Designing a nanobody against a pentapeptide repeat protein

The starting design is a nanobody of 123 residues, and the prediction cannot settle on where it sits against its target, a pentapeptide repeat-containing protein from Oscillatoriales. Every structure and every change in binding here comes from computer prediction, with nothing measured in the lab.

Target: MANQKSLDKLQKLIQGTKNQAINDADETTNQKLTNNFAGVNLEYADLSLSDLDDINLSDAILRSAYLLCANLKRTNFSNSDLSHANLSGAIMWFANFSKVNFQGADLRGASFRGANLQGANLEGANLWRSEITNSKLIETNLTNANLTRANLRNSNLTNANFSYAELNDANLNEANLKGTNFSHANLTDVSL

Starting design: QVQLQESGGGLVQAGGSLRLSCAASGQTSSINIMGWFRQAPGKEREFVALIKLSGGNTYYADSVQGRFTISRDNAETTVYLQMNSLKPEDTAVYYCAALNIRLGPYFEDFQYWGQGTQVTVSS

This is the structural model for those sequences.
């Protein structure tokens, strides 16, 4: 369940960022807005179409949260639990997803350009038509993931596990495949 | 069951403006996101803009950012697309679409579509 206090604080931050209004006198006499939400519980939270760029959500619980088409550029999600979350269409350029749990997440059409997914768990995730260019997927678990038509160009896939993954029509041009496991993966029409 | 009706398309000169409307009717409590897609001749249908019906958060395609504004009225399930600084490449059939968030936000998951309204931008 989402922590309502944390959700309210996050939504207040989002409103402040959108308005981009800040009173310097308020900063000296009142509490400052914070971008640190490490460890917060946002399970089932509806954060769709939210501007959450540049904030810290490390170690957060976001199981089954809705982040559809959210702006998550440069957001820190290290060690967070995003299992079964819906992030389809989300923009996650340069975000930190190291050791994140994305098990069973919906990531269709999401963009990870330049993101860090080292050690992440994407088992059973749906990455159909996702953009995963120039990304770090070192030791990433992608077993049973759907990567049909995904773009992994120029990504580091060293020791990543794609066993049983669907990679039909995926783009792996210029990817680093050292030690990558493709056992039982569907590689039909993959670009190399 | 939700029905979507677009209006407001037409012919406009480059640099001009148009405002599209989409009225939703039926079981509208089941939809969370509405938006606009467009399809130019010989091209695939592409995303234009989305709006979350609760809270009003918006999301735009890069090609229209700063020129198009999606909005909604507070009393009805009606969304608008204000299109300013129109270019010939904006010529397309514009489709209103609606989505229940629990089913997914990708274009093939949108459950409800309007019939489309033609926008033609002359040079």
């Amino acid at each position: 369940m989402a922590n309502q206090k944390s959700l309210d604080k996050l939504q207040k931050l989002i409103q402040g960022t959108k308005n981009q209004a800040i009173n310097d006198a308020d900063e000296t006499t009142n509490q400052k807005l914070t971008n640190n939400f490490a460890g917060v519980n946002l399970e089932y939270a509806d954060l769709s179409l939210s501007d959450l760029d540049d904030i810290n959500l490390s170690d957060a619980i976001l199981r089954s949260a809705y982040l559809l088409c959210a702006n998550l550029k440069r957001t820190n999600f290290s060690n967070s639990d995003l299992s079964h979350a819906n992030l389809s269409g989300a923009i996650m350029w340069f975000a930190n997803f190291s050791k994140v749990n994305f098990q069973g997440a919906d990531l269709r059409g999401a963009s990870f350009r330049g993101a860090n997914l080292q050690g992440a768990n994407l088992e059973g995730a749906n990455l159909w038509r996702s953009e995963i260019t120039n990304s770090k997927l070192i030791e990433t678990n992608l077993t049973n993931a759907n990567l049909t038509r995904a773009n992994l160009r120029n990504s580091n896939l060293t020791n990543a596990n794609f066993s049983y993954a669907e990679l039909n029509d995926a783009n792996l041009n210029e990817a680093n495949l050292k030690g990558t496991n493709f056992s039982h993966a569907n590689l039909t029409d993959v670009s190399l | 069951q939700v029905q979507l009706q677009e209006s407001g398309g037409g012919l406009v000169q480059a640099g001009g403006s148009l405002r599209l409307s989409c009225a939703a009717s039926g079981q509208t409590s089941s939809i969370n996101i509405m938006g606009w897609f467009r399809q130019a001749p010989g091209k695939e249908r592409e995303f234009v803009a989305l709006i979350k019906l609760s809270g009003g958060n918006t999301y735009y395609a890069d090609s229209v950012q700063g020129r198009f504004t999606i909005s909604r009225d507070n009393a009805e399930t009606t969304v608008y697309l204000q299109m300013n600084s129109l270019k010939p490449e904006d010529t397309a059939v514009y489709y209103c679409a609606a989505l229940n968030i629990r089913l997914g936000p990708y274009f093939e998951d949108f459950q409800y579509w309007g019939q489309g309204t033609q926008v033609t931008v002359s040079s």

Numbering runs sequentially along each chain, without an antibody scheme. Each round makes replacements in the binder and compares the result with the reference, the best design so far. Until a design has a dependable pose, its residues have no known contacts.

Is arginine 102 to aspartate, in the binder's CDR3 loop, predicted to improve on the reference? No, it is a step backward. Reversing the charge leaves the pose unsettled, so no contact explains the loss.

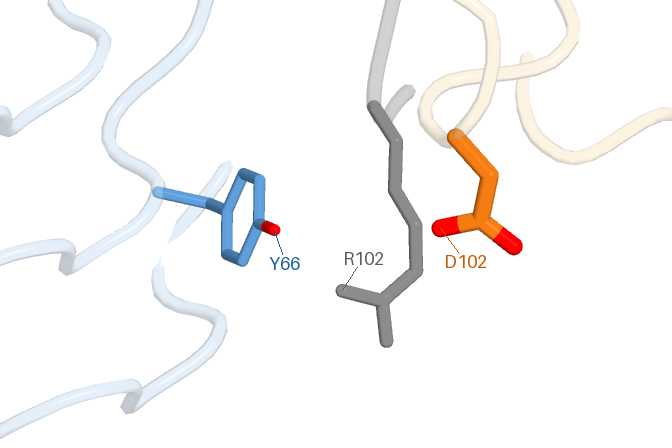
Arginine 102 to aspartate near target Tyr66, with the old side chain gray, the new one orange and target residues blue. These views use one predicted model apiece and draw its polar contacts as dashes; some don't hold up in repeat predictions, and the text doesn't count them.

Does asparagine 57 to arginine, in CDR2, lose or gain predicted affinity? It loses affinity. The long, positive side chain brings no reliable placement.

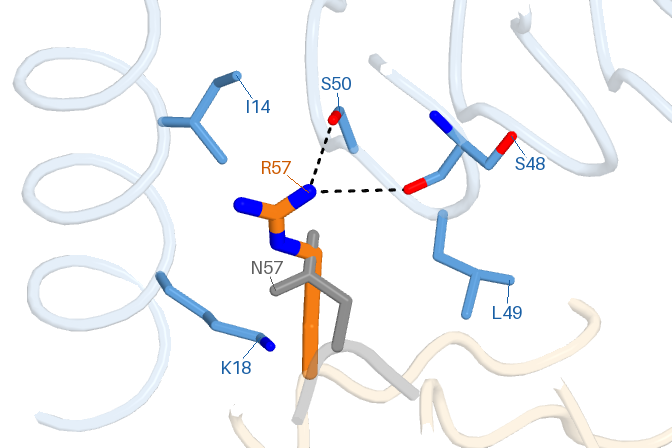
Asparagine 57 to arginine, with target Ser48, Leu49 and Ser50.

Do threonine 58 to tyrosine in CDR2 and tyrosine 106 to arginine in CDR3 together make modelled binding worse? Yes, worse. The pose stays uncertain, and the two effects cannot be separated.

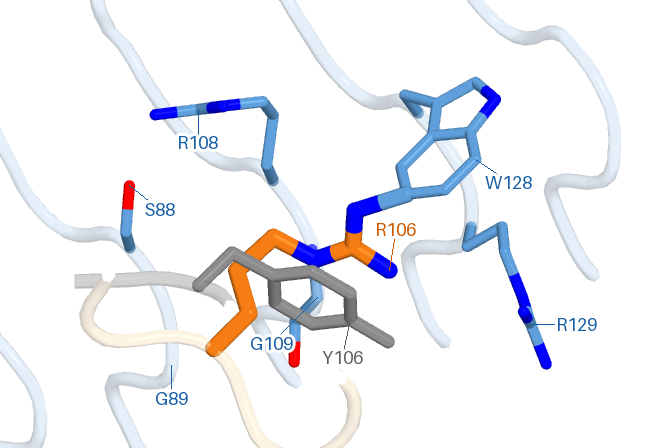
Tyrosine 106 to arginine, with target Ser88, Arg108 and Trp128.

Is arginine 102 to tryptophan expected to enhance or reduce affinity? It is expected to reduce it. A large aromatic ring anchors the binder no more than aspartate does.

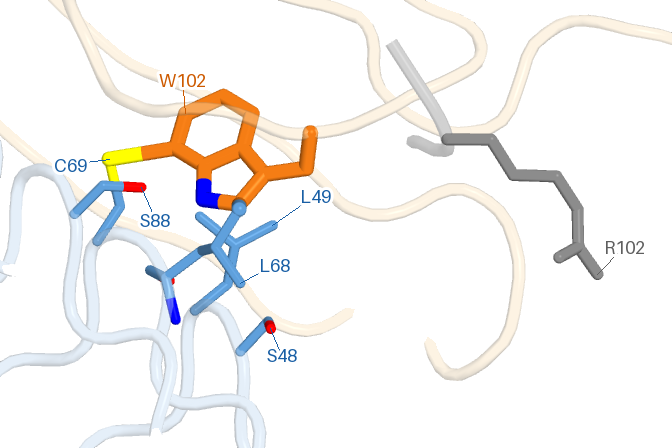
Arginine 102 to tryptophan, with the old binder laid onto the new pose near target Leu49, Leu68 and Cys69.

Does asparagine 57 to valine make the binder bind better in the prediction? No, it binds worse. This branched, nonpolar side chain also leaves the placement in doubt.

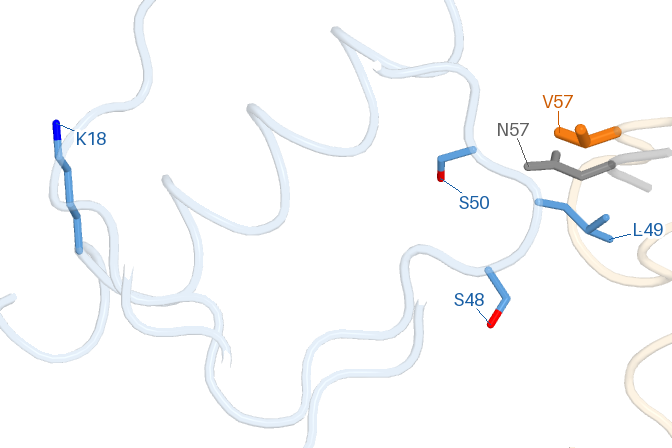
Asparagine 57 to valine, with target Lys18, Ser48 and Leu49.

Are leucine 99 to lysine and arginine 102 to asparagine, both in CDR3, a predicted improvement? No, the pair is a setback. With no clear interface, neither replacement can be blamed alone.

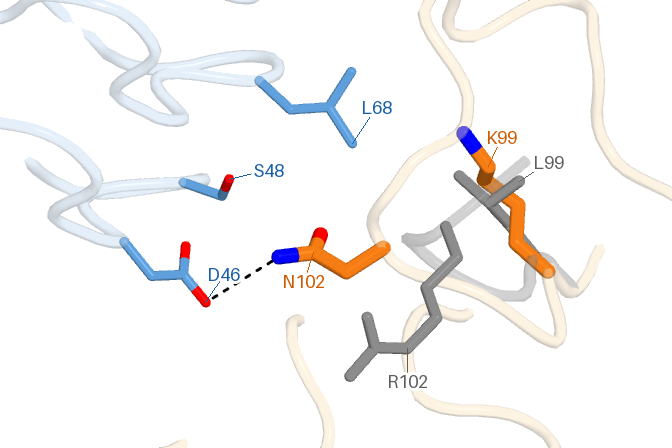
Leucine 99 to lysine and arginine 102 to asparagine, with the old binder laid onto the new pose near target Asp46, Ser48 and Leu68.

Does phenylalanine 107 to glutamine, in CDR3, lose or gain computed affinity? Neither, roughly. Since both designs lack a firm pose, this says little about the ring's value.

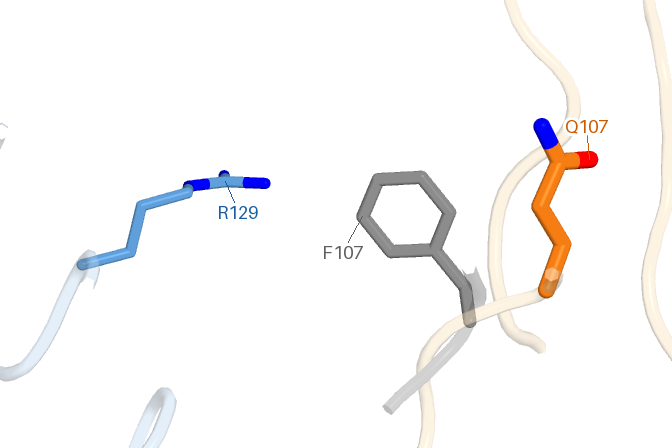
Phenylalanine 107 to glutamine, with target Arg129.

Is aspartate 109 to leucine, also in CDR3, expected to bind worse? Yes, worse. Trading the charge for a hydrophobic group reveals no interface that could explain why.

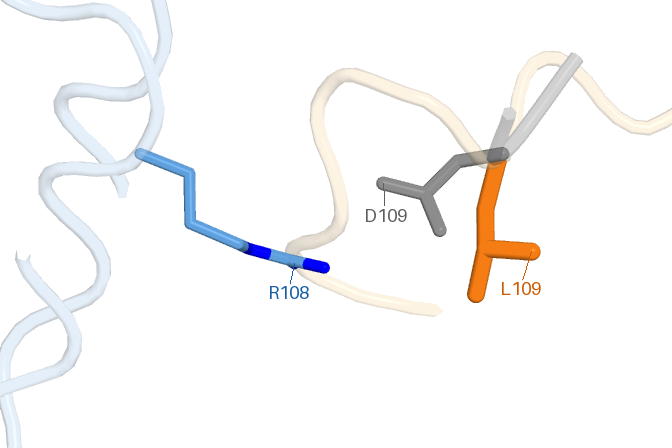
Aspartate 109 to leucine, with target Arg108.

Are asparagine 57 to aspartate and proline 105 to glycine, in CDR2 and CDR3, expected to enhance or reduce affinity? They are expected to enhance it greatly, and this pair becomes the reference.

A dependable pose now appears on the target's loops. Binder Asp57 rests against target Leu49, and the backbone of binder Gly105 hydrogen bonds to target Asn86. Proline restricts the backbone and lacks an amide hydrogen, so glycine may let CDR3 take a shape that fits, though this round cannot divide the credit.

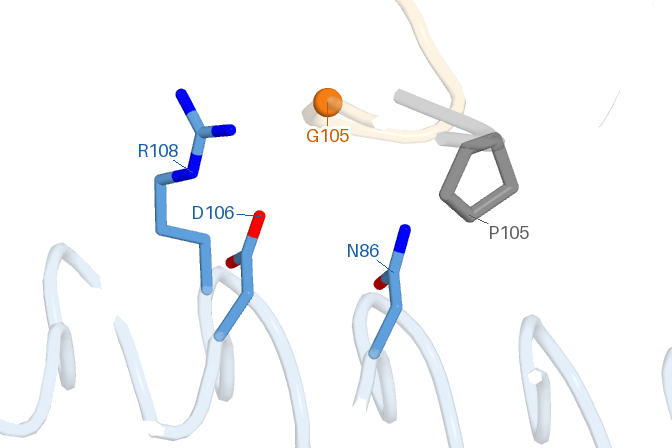
Proline 105 to glycine, with the old binder laid onto the new pose near target Asn86, Asp106 and Arg108.

Does asparagine 100 to aspartate, at a CDR3 position with no lasting target contact, improve predicted binding? No, it stays about the same, and the reference stands. Aspartate makes no consistent contact either, which probably explains the indifference.

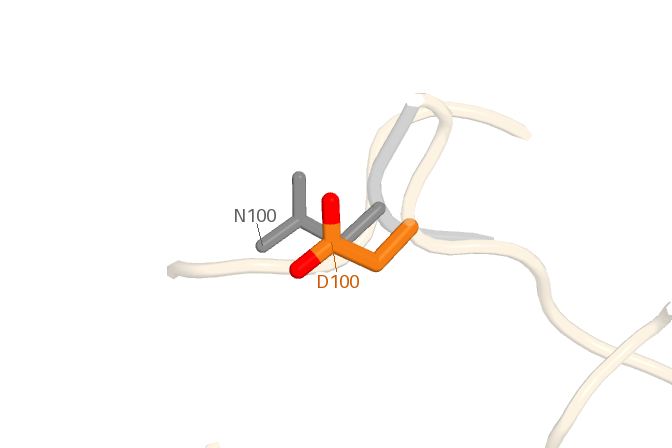
Asparagine 100 to aspartate, with no target residue close enough to draw.

Binder Asp57 lies against target Leu49, while binder Leu99 only grazes target Leu68. Are aspartate 57 to methionine and leucine 99 to tryptophan a predicted improvement? No, they are a large step backward, and the pose becomes unreliable. Both add hydrophobic bulk, and either might crowd the fit.

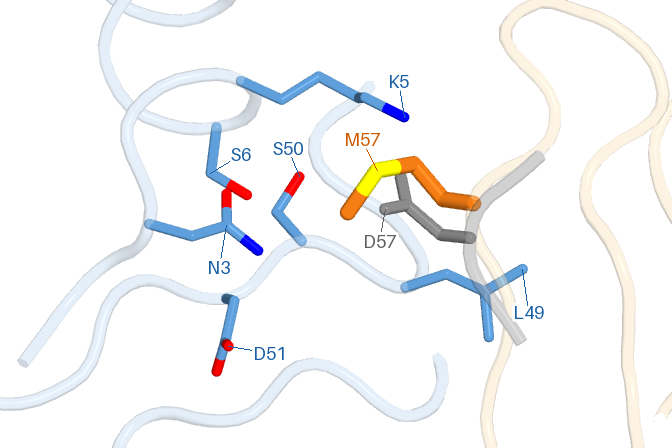
Aspartate 57 to methionine, with target Leu49, Ser50 and Asp51.

Binder Gly105 bonds to target Asn86, and binder Phe107 covers target Cys69, Ser88 and Gly89 while its backbone bonds to Ser88. Do glycine 105 to aspartate and phenylalanine 107 to leucine lose or gain modelled affinity? They lose a great deal, along with the settled pose. Reduced loop freedom, the missing flat ring, or both could be responsible.

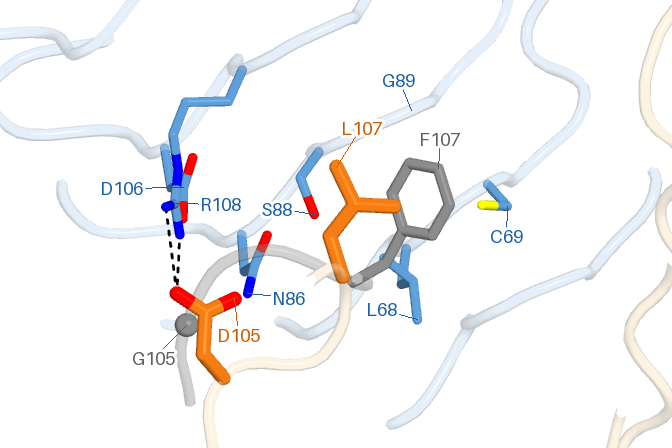
Glycine 105 to aspartate and phenylalanine 107 to leucine, with target Cys69, Asn86, Ser88 and Gly89.

In CDR2, Ile51 just brushes target Leu49, while Tyr59 contacts target Leu49 and Cys69 and hydrogen bonds to the backbone of target Gly89. Do isoleucine 51 to glycine and tyrosine 59 to tryptophan make predicted binding worse? Yes, far worse.

Gly51 still skims Leu49, which binder Leu50 now contacts too. Trp59 keeps its neighbors and adds target Ile91, but the bond to Gly89 is gone. Losing the tyrosine hydroxyl may be costly, and glycine may also loosen the support beneath CDR2.

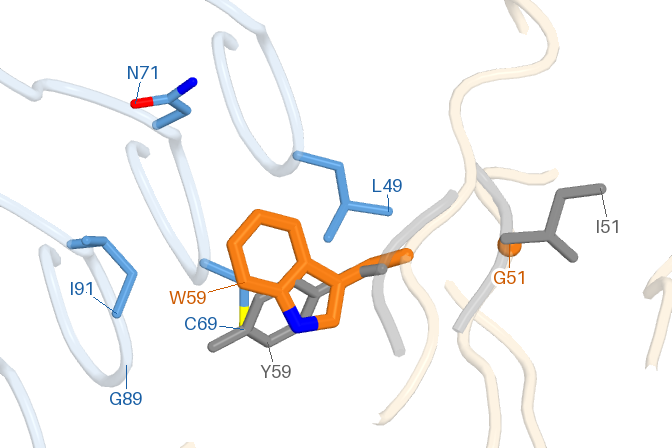
Isoleucine 51 to glycine and tyrosine 59 to tryptophan, with target Leu49, Cys69, Gly89 and Ile91.

Is aspartate 57 to tyrosine, at the position resting on target Leu49, expected to enhance or reduce affinity? It is expected to reduce it sharply. Tyr57 still meets Leu49, and binder Tyr59 gains contact with target Ile91, so the contacts do not explain the drop. The position may simply suit a short polar side chain.

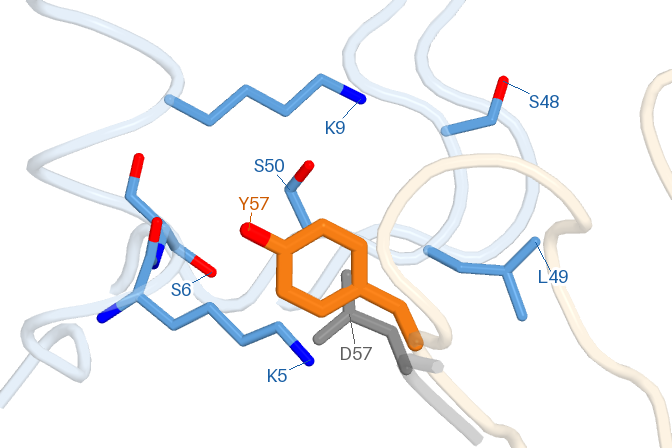
Aspartate 57 to tyrosine, with target Ser48, Leu49 and Ser50.

Does leucine 99 to lysine alone, at the position grazing target Leu68, improve computed binding? Yes, binding goes up greatly, and this variant becomes the reference.

Lys99 makes the same faint contact, and binder Lys52 loses a hydrogen bond to the backbone of target Asp46, so the contacts offer no explanation. The same replacement was part of a losing pair in the starting design, a reminder that a result depends on the surrounding sequence.

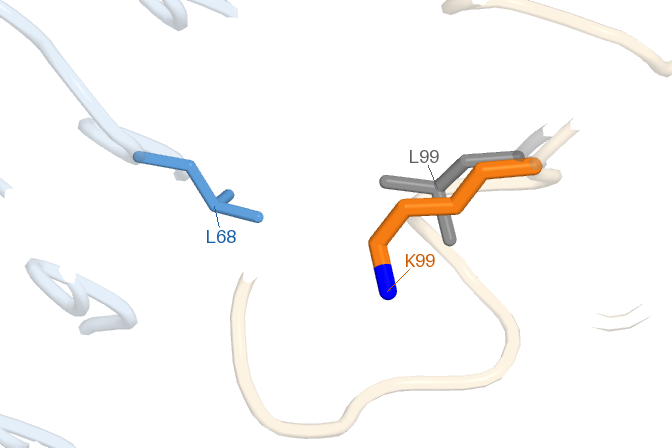
Leucine 99 to lysine, with target Leu68.

Binder Asp57 sits on target Leu49, and binder Ile101, in CDR3, lies against target Asp46 and Tyr66. Are aspartate 57 to asparagine and isoleucine 101 to valine a predicted improvement? Yes, an improvement, and both enter the reference.

The restored Asn57 keeps its contact and hydrogen bonds to the backbone of Leu49, plausibly because its amide can donate a hydrogen where aspartate cannot. The smaller Val101 contacts Tyr66 and Leu68, a more hydrophobic setting, and binder Arg102 gains a bond to the backbone of target Tyr44. Either replacement could drive the gain, but this design evidently holds its pose without Asp57.

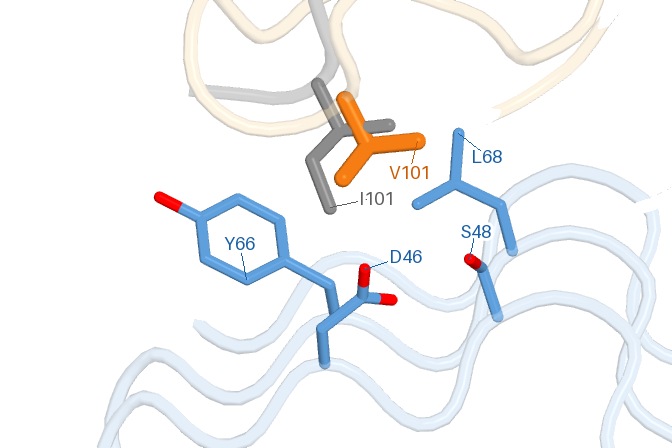
Isoleucine 101 to valine, with target Asp46, Ser48, Tyr66 and Leu68.

Binder Gly105 bonds to target Asn86, and binder Tyr106 lies against target Ser88, Arg108 and Trp128. Do glycine 105 to tyrosine and tyrosine 106 to glutamate lose or gain predicted affinity? They lose heavily, and the placement turns uncertain. Glutamate might pair with Arg108, but it gives up a ring suited to both arginine and tryptophan. Bulk at 105 may also obstruct the loop.

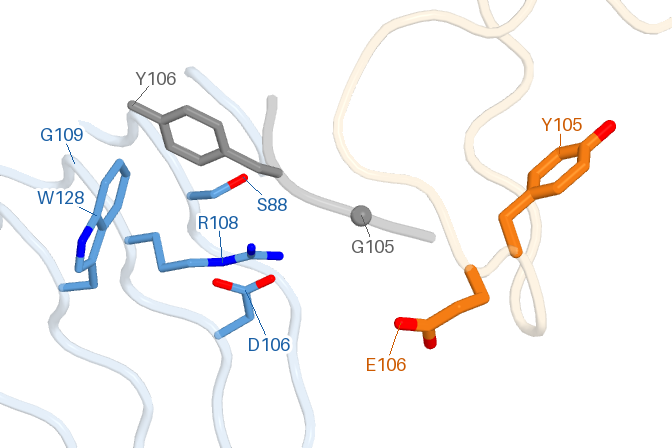
Glycine 105 to tyrosine and tyrosine 106 to glutamate, with the variant laid onto the earlier pose near target Ser88, Arg108 and Trp128.

Is asparagine 57 to arginine, replacing the residue that contacts target Leu49 and bonds to its backbone, expected to bind worse? Yes, worse.

Arg57 still touches Leu49, forms a salt bridge with target Asp51 and bonds to the backbone of target Ile14. However, the bond to Leu49 disappears, and binder Tyr59 loses contact with that leucine. The long side chain seems to trade a close fit for more distant partners.

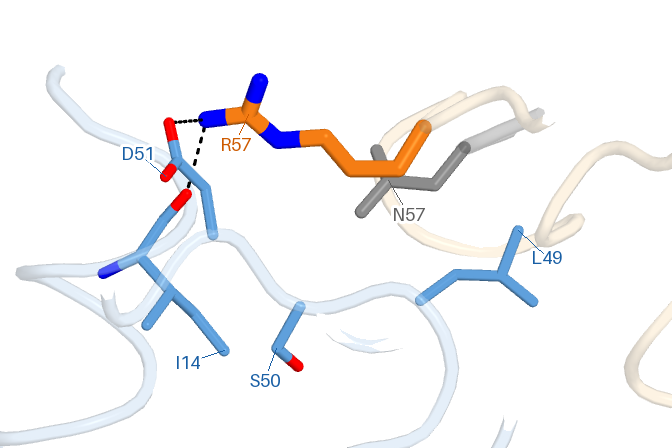
Asparagine 57 to arginine, with target Ile14, Leu49, Ser50 and Asp51.

The best design carries leucine 99 to lysine, isoleucine 101 to valine and proline 105 to glycine, with asparagine back at 57. It is predicted to bind far better than the start, through a confidently modelled interface.

Final design: QVQLQESGGGLVQAGGSLRLSCAASGQTSSINIMGWFRQAPGKEREFVALIKLSGGNTYYADSVQGRFTISRDNAETTVYLQMNSLKPEDTAVYYCAAKNVRLGGYFEDFQYWGQGTQVTVSS

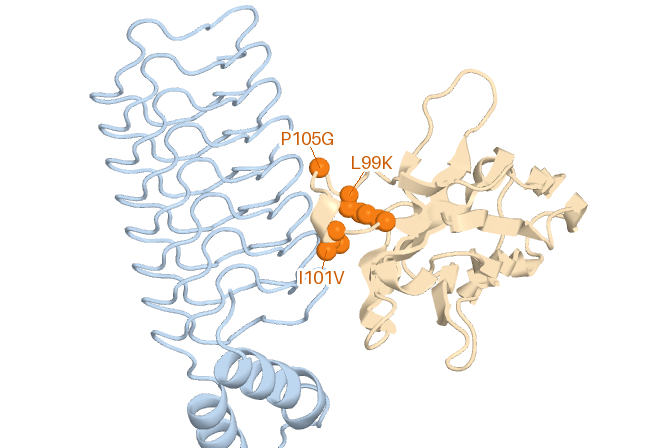
The final complex, with the target pale blue, the binder pale orange and side chains that differ from the start as orange spheres.

The predictions favor a binder that surrounds target Leu49 with Ile33 from CDR1 and Asn57 and Tyr59 from CDR2. Position 57 does best when short and polar, and tyrosine at 59 supplies both a ring and a bond to the backbone of target Gly89. Nearby, binder Lys52 forms a salt bridge with target Asp46 and hydrogen bonds to target Ser48.

In CDR3, they favor a small hydrophobic residue at 101 against target Tyr66 and Leu68, arginine at 102 reaching the backbone of target Tyr44, and glycine at 105 beside target Asn86. Aromatic rings follow, with Tyr106 against target Arg108 and Trp128, and Phe107 over target Leu68, Cys69, Ser88 and Gly89. Much of this evidence comes from paired replacements. Lysine at 99 helps on its own, for reasons the contacts leave open.

The predictions argue against long or bulky side chains at 57, against changing Gly105 together with either aromatic that follows it, and against accepting new contacts at the cost of hydrogen bonds to the target's backbone.